# Mutating an antibody Fv against the bacterial putative regulatory protein ENV51_05230

Target, putative regulatory protein ENV51_05230: MSSNNQLINVGFGNIVFASRIVAIAIPNSAPMKRFKEDARESGKLIDVTHGRRTRSIIITDSGHIILSAVQPETISQRIGLEASSL

Starting Fv, numbered sequentially along each chain: VH: QVQLQQSGAELVRPGTSVKVSCKASGYTFTKYNIQWIKQRPGQGLEWIGVIDPKKGITDYNANFKGKATLTADKSSSIVYMQLSSLTSDDSAVYFCARSYHTGTQYLDYWGQGTTLTVSS VL: DVVMTQTPLSLPVSLGDQASISCSSSQSLVDDDDDNDLHWYLQKPGQSPKLLIYKASNRASGVPDRFSGSGSGTYFTLKISRVEAEDLGVYFCSQSWDLPITFGGGTKLEIK

The predicted pose of the binder on its target:
Amino acid sequence: MSSNNQLINVGFGNIVFASRIVAIAIPNSAPMKRFKEDARESGKLIDVTHGRRTRSIIITDSGHIILSAVQPETISQRIGLEASSL
Amino acid sequence: QVQLQQSGAELVRPGTSVKVSCKASGYTFTKYNIQWIKQRPGQGLEWIGVIDPKKGITDYNANFKGKATLTADKSSSIVYMQLSSLTSDDSAVYFCARSYHTGTQYLDYWGQGTTLTVSS
Amino acid sequence: DVVMTQTPLSLPVSLGDQASISCSSSQSLVDDDDDNDLHWYLQKPGQSPKLLIYKASNRASGVPDRFSGSGSGTYFTLKISRVEAEDLGVYFCSQSWDLPITFGGGTKLEIK
């Protein structure tokens, strides 16, 4: 419960609720390319890379796809918290 | 008609600052980034930086951090580049150019260039 | 930074000849959509650069079909099938795979 409302910076001050993230994927596969195109066509693609190379594809429980220039490992660390009970 | 109209040539003294403008017209200003490129005589092209004018988000070549500052005025569709602490190495032609705000960053329209001469 | 190496530095031709300009990169320019983030610009004397080719092989609007781009990964070629006087100037390749954007040193296409 402590992390359900956590806010995560996914680049350039763009924020997502950690509880709404289903998966964080790397962009380098044909299924991800198709998934991105499907989201774009349905108006569910959120590109917050600001022209930088995409490093993470963030899949949300609403079916929105967020393209981020932040490394997946960094987003994982920001979620917390996996670290965090160290 | 997409157009990037730059301000006129500048002749300035070392140690001063200058502000070059790039006025965009003929397209939706917030759908595109503006990039800045330096060309010295007999030299190639050197990228200075980029601004996303919708939110003022910028990125700079390390060689121009502290030298160049990019700003945008959405109401007038103008991007500005300020160059500070000018030296003779800053004498060049400076171009603004347009790219999409996301995706592949190729420069589809260029301004006419602004010649800066830094004279002792 | 991605280093772009362009050859030749000068390319003298006769009108009507075929011309070929090469560009190589210090790393692959293939992006996550399998596009090559390599672009070609022409700067005619006294003018600003103009986009010729984007993503290695796509001609920009208004560019004649005698210009063609090819290549992938780290090596790219611009070809002009029949050089015309309006094609003279300096050609630059550029990568946008990552920031900073970098350019090749240029190839001056000129009459013999």

All structures and binding changes described here were computed, not measured.

## 1. Light Asp33Ile

Light Asp33Ile brought a large predicted loss in complex formation. In CDR-L1, the aspartate had formed a salt bridge with target Lys36 and a backbone hydrogen bond to target Lys33. Isoleucine probably gave up the charge pair without offering enough in return, but the variant could not be placed reliably on the target. The starting Fv remained the working design.

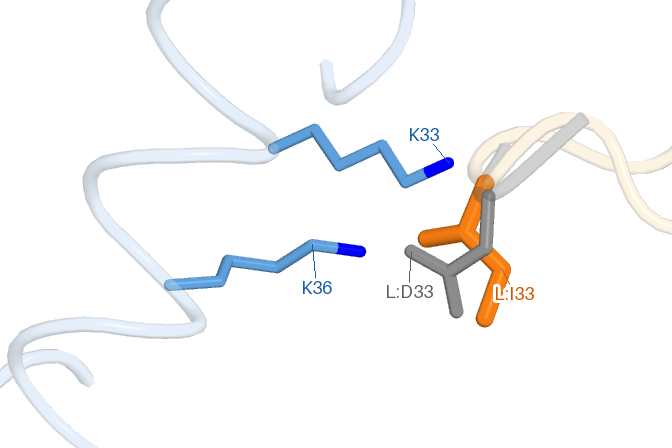
Light Asp33Ile laid onto the earlier pose beside target Lys33 and Lys36, with the old side chain gray, the new one orange and target residues blue. The close-ups each come from a single predicted structure, whose polar contacts are dashed; only those that persist from model to model count as bonds in the text.

## 2. Heavy Ile57Val/His101Arg

The modelled outcome of heavy Ile57Val/His101Arg was no real change in binding. In CDR-H2, valine lay against target Phe12 and His50 as isoleucine had. In CDR-H3, arginine found no stable partner, and the histidine's main-chain hydrogen bond with target Gly51 disappeared.

Heavy Asp52 also lost its bond to target His50, while light Asp98 and Leu99 gained contacts with target Arg53 and Gly51, respectively, perhaps compensating. Neither mutation was kept.

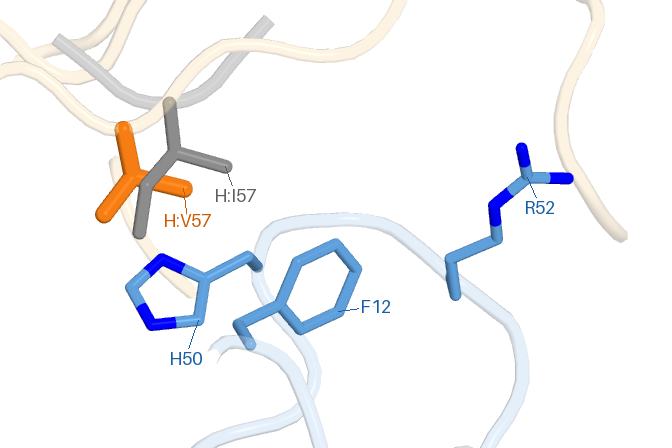
Heavy Ile57Val with target Phe12, His50 and Arg52.

## 3. Heavy Gly103Asp

Our calculations indicated that heavy Gly103Asp strongly disfavored complex formation, and it was dropped. This CDR-H3 glycine had only grazed target Asp47 and Gly51, and no dependable arrangement emerged for the variant. An added carboxylate may have crowded the site or repelled target Asp47.

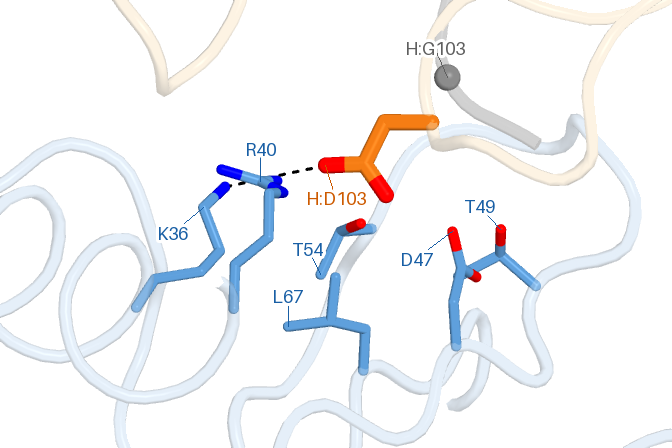
Heavy Gly103Asp with target Lys36, Arg40, Asp47, Thr49, Thr54 and Leu67.

## 4. Light Asp33Trp

For light Asp33Trp, the predicted consequence was a gain in binding. Tryptophan kept the backbone hydrogen bond to target Lys33 and spread across Lys36, Glu37 and Arg40 on the target's helix and Leu45 on a strand. Long charged side chains have hydrocarbon stems that can make a good bed for an indole ring.

Light Asp32 took over the salt bridge to target Lys36 and added a backbone hydrogen bond to it, while light Asp34 settled against target Lys33. Given the isoleucine result, the broad ring probably mattered more than hydrophobicity alone. This became the working design.

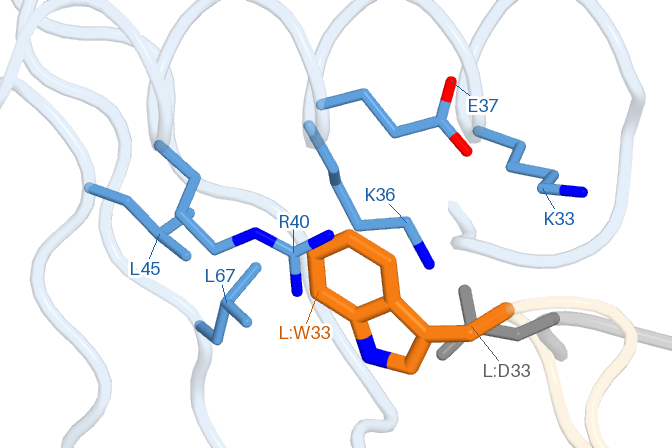
Light Asp33Trp with target Lys33, Lys36, Glu37, Arg40, Leu45 and Leu67.

## 5. Heavy Asn33Asp

The outcome of heavy Asn33Asp was a large loss of predicted binding. The CDR-H1 asparagine had merely brushed target His50, and the variant's placement was too uncertain for contacts to explain the loss. Since the shape hardly changed, the new charge or the missing amide donor may have been responsible. Asparagine stayed.

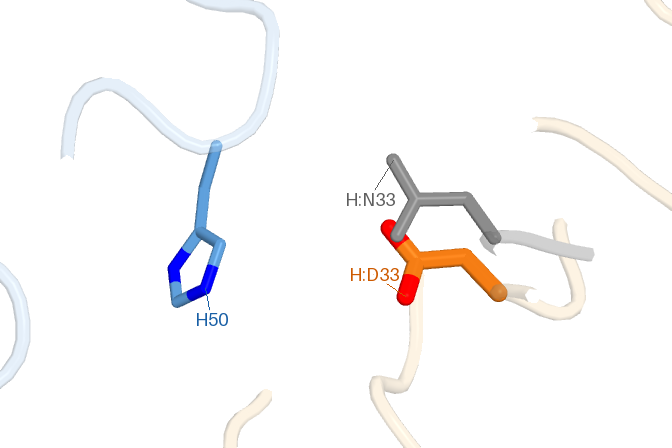
Heavy Asn33Asp with target His50.

## 6. Heavy Lys55Arg

The calculations showed heavy Lys55Arg to be roughly neutral toward complex formation. In CDR-H2, arginine preserved lysine's hydrogen bond to target Asn14 and added one to the backbone of target Phe12. Such bonds compete with water, which may be why it earned nothing. Lysine was retained.

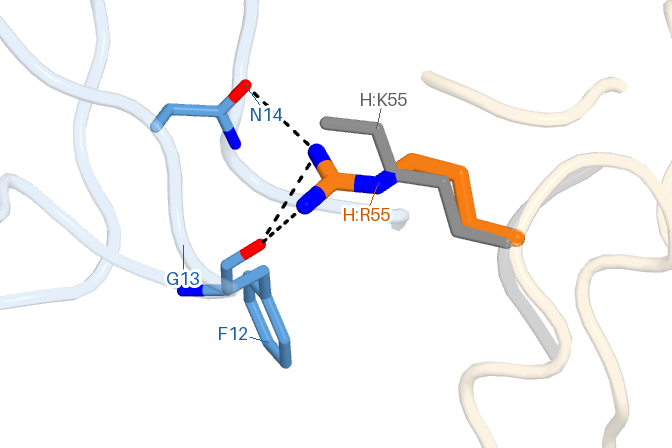
Heavy Lys55Arg with target Phe12, Gly13 and Asn14.

## 7. Light Asp34Tyr

Light Asp34Tyr produced a computed gain in complex formation. The CDR-L1 aspartate had leaned on target Lys33 and paired with its charge. Tyrosine covered target Ser29, Ala30 and Lys33 and hydrogen-bonded to the Ala30 backbone. This wider fit at the start of the helix apparently outweighed losing both the salt bridge and the bond from heavy Lys55 to target Asn14. The mutation joined the working design.

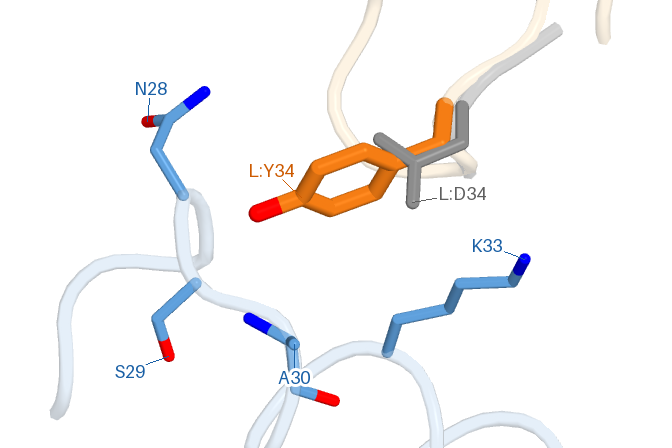
Light Asp34Tyr with target Asn28, Ser29, Ala30 and Lys33.

## 8. Light Tyr34Gly

The predicted result of light Tyr34Gly was a loss of binding. Glycine made no lasting contact, giving up the packing on target Ser29, Ala30 and Lys33 along with the hydrogen bond. This suggested that tyrosine had done more than remove an acid, and it was kept.

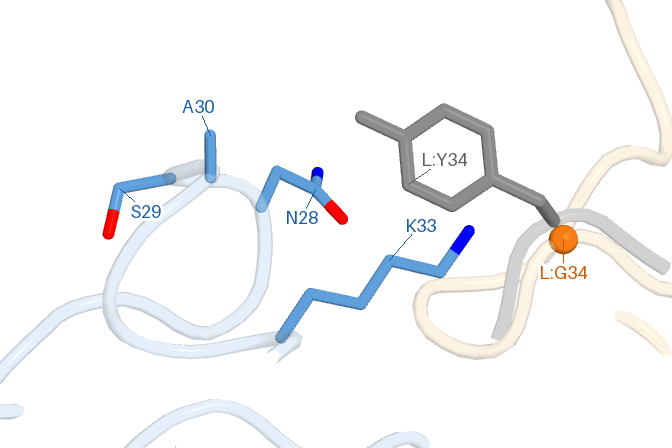
Light Tyr34Gly with target Asn28, Ser29, Ala30 and Lys33.

## 9. Light Tyr34Ala

Our calculations indicated that light Tyr34Ala strongly disfavored binding. Alanine still touched target Lys33 but no longer reached Ser29 or Ala30, and the returning bond from heavy Lys55 to target Asn14 did not rescue it. The contacts did not explain why alanine cost more than glycine. Tyrosine again stayed.

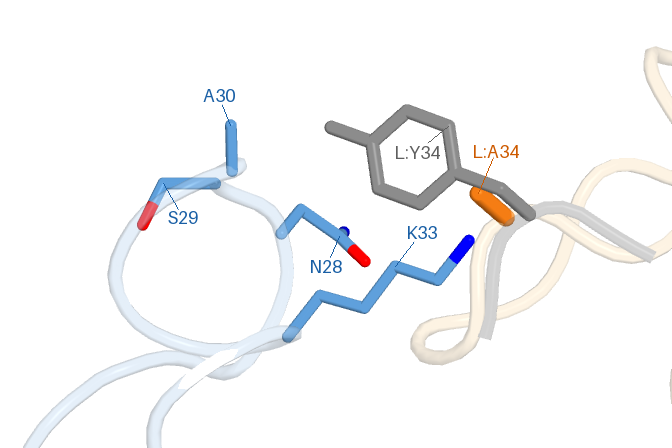
Light Tyr34Ala with target Asn28, Ser29, Ala30 and Lys33.

## 10. Heavy Thr102Val

For heavy Thr102Val, the modelled consequence was a loss in complex formation. Both side chains rested on target Asp47 from CDR-H3, and heavy Lys55 regained its bond to target Asn14, so the contacts offered no clear cause. A hydroxyl may simply suit the neighboring carboxylate better than a methyl. Threonine was retained.

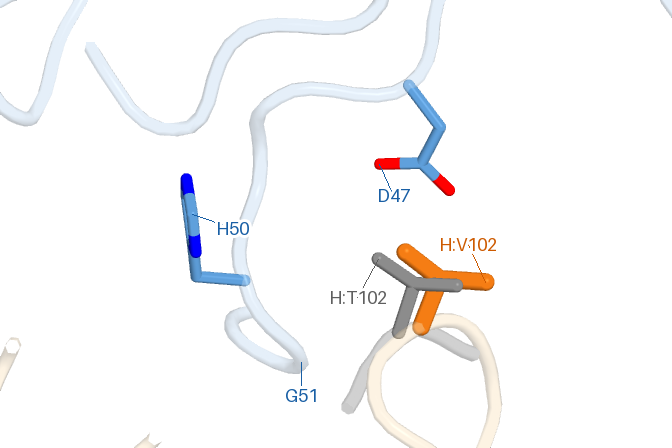
Heavy Thr102Val with target Asp47, His50 and Gly51.

## 11. Heavy Asp52Ala

The outcome of heavy Asp52Ala was no real change in predicted binding. The CDR-H2 aspartate had hydrogen-bonded to target His50, which alanine scarcely reached. That bond may have only just repaid the cost of stripping water from the carboxylate. The working design was unchanged.

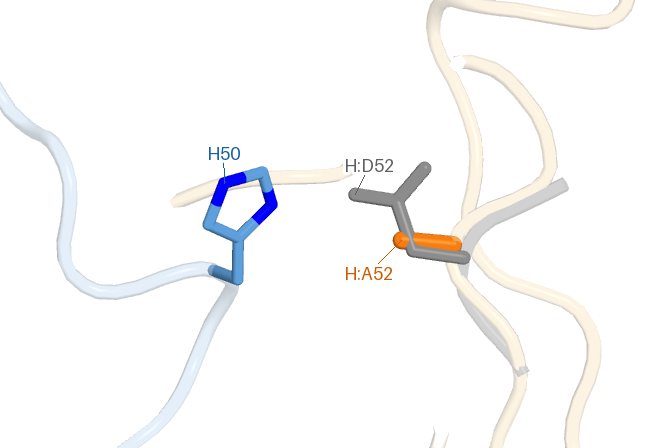
Heavy Asp52Ala with target His50.

## 12. Heavy Asp52Ala/light Leu99Trp

By our calculations, heavy Asp52Ala/light Leu99Trp favored complex formation. In CDR-L3, leucine had packed against target Arg52, whereas tryptophan also reached target Phe12 and Gly51. Alanine again gave up the bond to target His50, but heavy Asn33 now bonded to that residue's backbone, and light Asp98 packed against target Arg53.

Since heavy Asp52Ala alone had been neutral, the tryptophan probably drove the gain, although it may have needed the alanine alongside it. Both were carried forward.

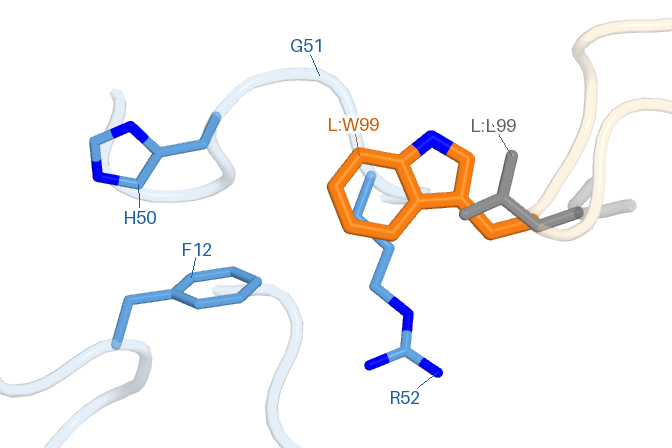
Light Leu99Trp with target Phe12, His50, Gly51 and Arg52.

## 13. Heavy Lys55Arg

On this new background, heavy Lys55Arg made no appreciable difference to computed binding. Lysine now had no persistent partner, and arginine restored the hydrogen bond to target Asn14. That bond seemed to count for little, and the mutation was not adopted.

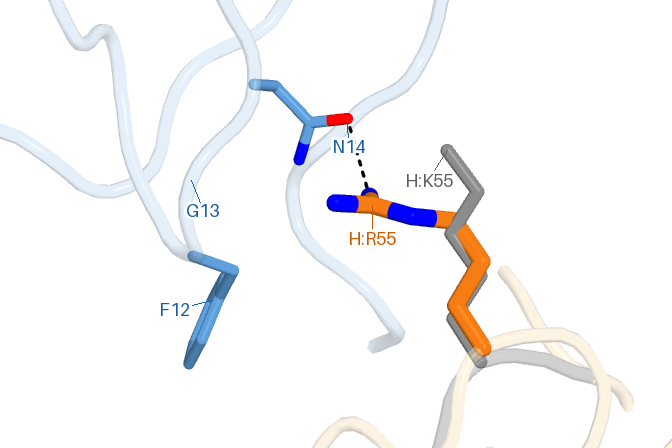
Heavy Lys55Arg with target Phe12, Gly13 and Asn14.

## 14. Light Asp32Asn

The predicted outcome of light Asp32Asn was a large loss of binding. Asparagine stayed against target Pro27 and bonded to the backbone of target Thr54, but lost the salt bridge and backbone hydrogen bond to target Lys36. Light Asp98 also lost its salt bridge with target Arg53, while light Trp33 regained a backbone bond to target Lys33. With size nearly unchanged, the missing charge was the likeliest cause. Aspartate stayed.

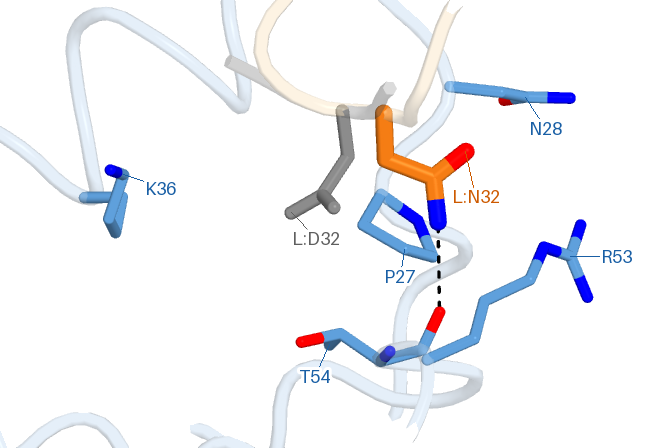
Light Asp32Asn with target Pro27, Asn28, Lys36, Arg53 and Thr54.

## 15. Heavy Ile57Val

Our calculations indicated that heavy Ile57Val was neutral toward complex formation. Valine maintained the packing on target Phe12 and His50, and heavy Ala52 gained contact with that histidine. Isoleucine's extra carbon seemed dispensable, but the mutation was not kept.

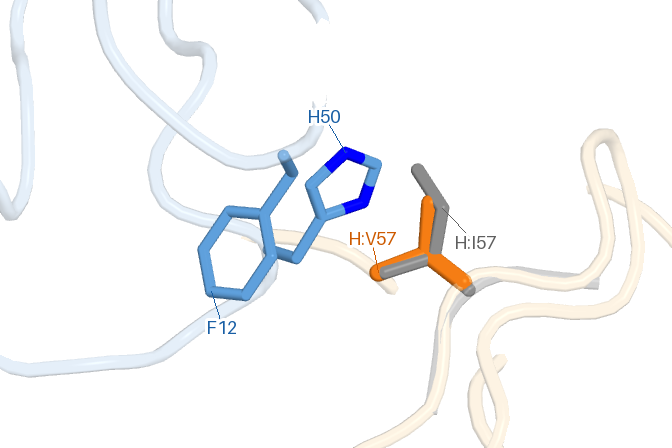
Heavy Ile57Val with target Phe12 and His50.

## The best design and what the target wants

Variant 12 was the best overall, carrying heavy Asp52Ala and light Asp33Trp/Asp34Tyr/Leu99Trp. It was predicted to bind far better than the starting Fv, with a confidently modelled interface.

Final sequence: VH: QVQLQQSGAELVRPGTSVKVSCKASGYTFTKYNIQWIKQRPGQGLEWIGVIAPKKGITDYNANFKGKATLTADKSSSIVYMQLSSLTSDDSAVYFCARSYHTGTQYLDYWGQGTTLTVSS VL: DVVMTQTPLSLPVSLGDQASISCSSSQSLVDDWYDNDLHWYLQKPGQSPKLLIYKASNRASGVPDRFSGSGSGTYFTLKISRVEAEDLGVYFCSQSWDWPITFGGGTKLEIK

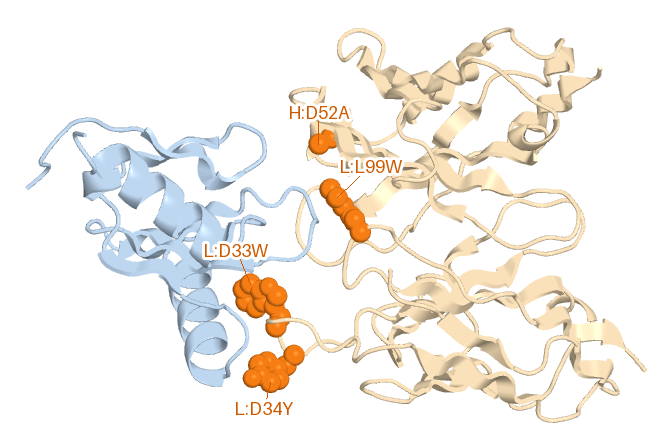
The final complex, with the target pale blue, the binder pale orange and side chains that differ from the start as orange spheres.

The predictions favored broad aromatic side chains at three light-chain positions: Trp33 across the target's helix and Leu45, Tyr34 against target Ser29, Ala30 and Lys33, and Trp99, tested only with heavy Ala52, over target Phe12, Gly51 and Arg52. They also favored an acid at light 32 to pair with target Lys36. Light Trp97 and Asp98 engaged the target's arginine-rich stretch and heavy Gln105 met target Gly51, though none of these was varied.

On the heavy chain, the predictions favored a neutral amide at 33 beside target His50, threonine at 102 against target Asp47, and glycine at 103, while either isoleucine or valine served at 57. They disfavored aspartate at heavy 33 or 103, valine at heavy 102, isoleucine at light 33, tiny residues at light 34 and loss of the charge at light 32. Extra hydrogen bonds from heavy 55 brought no predicted benefit.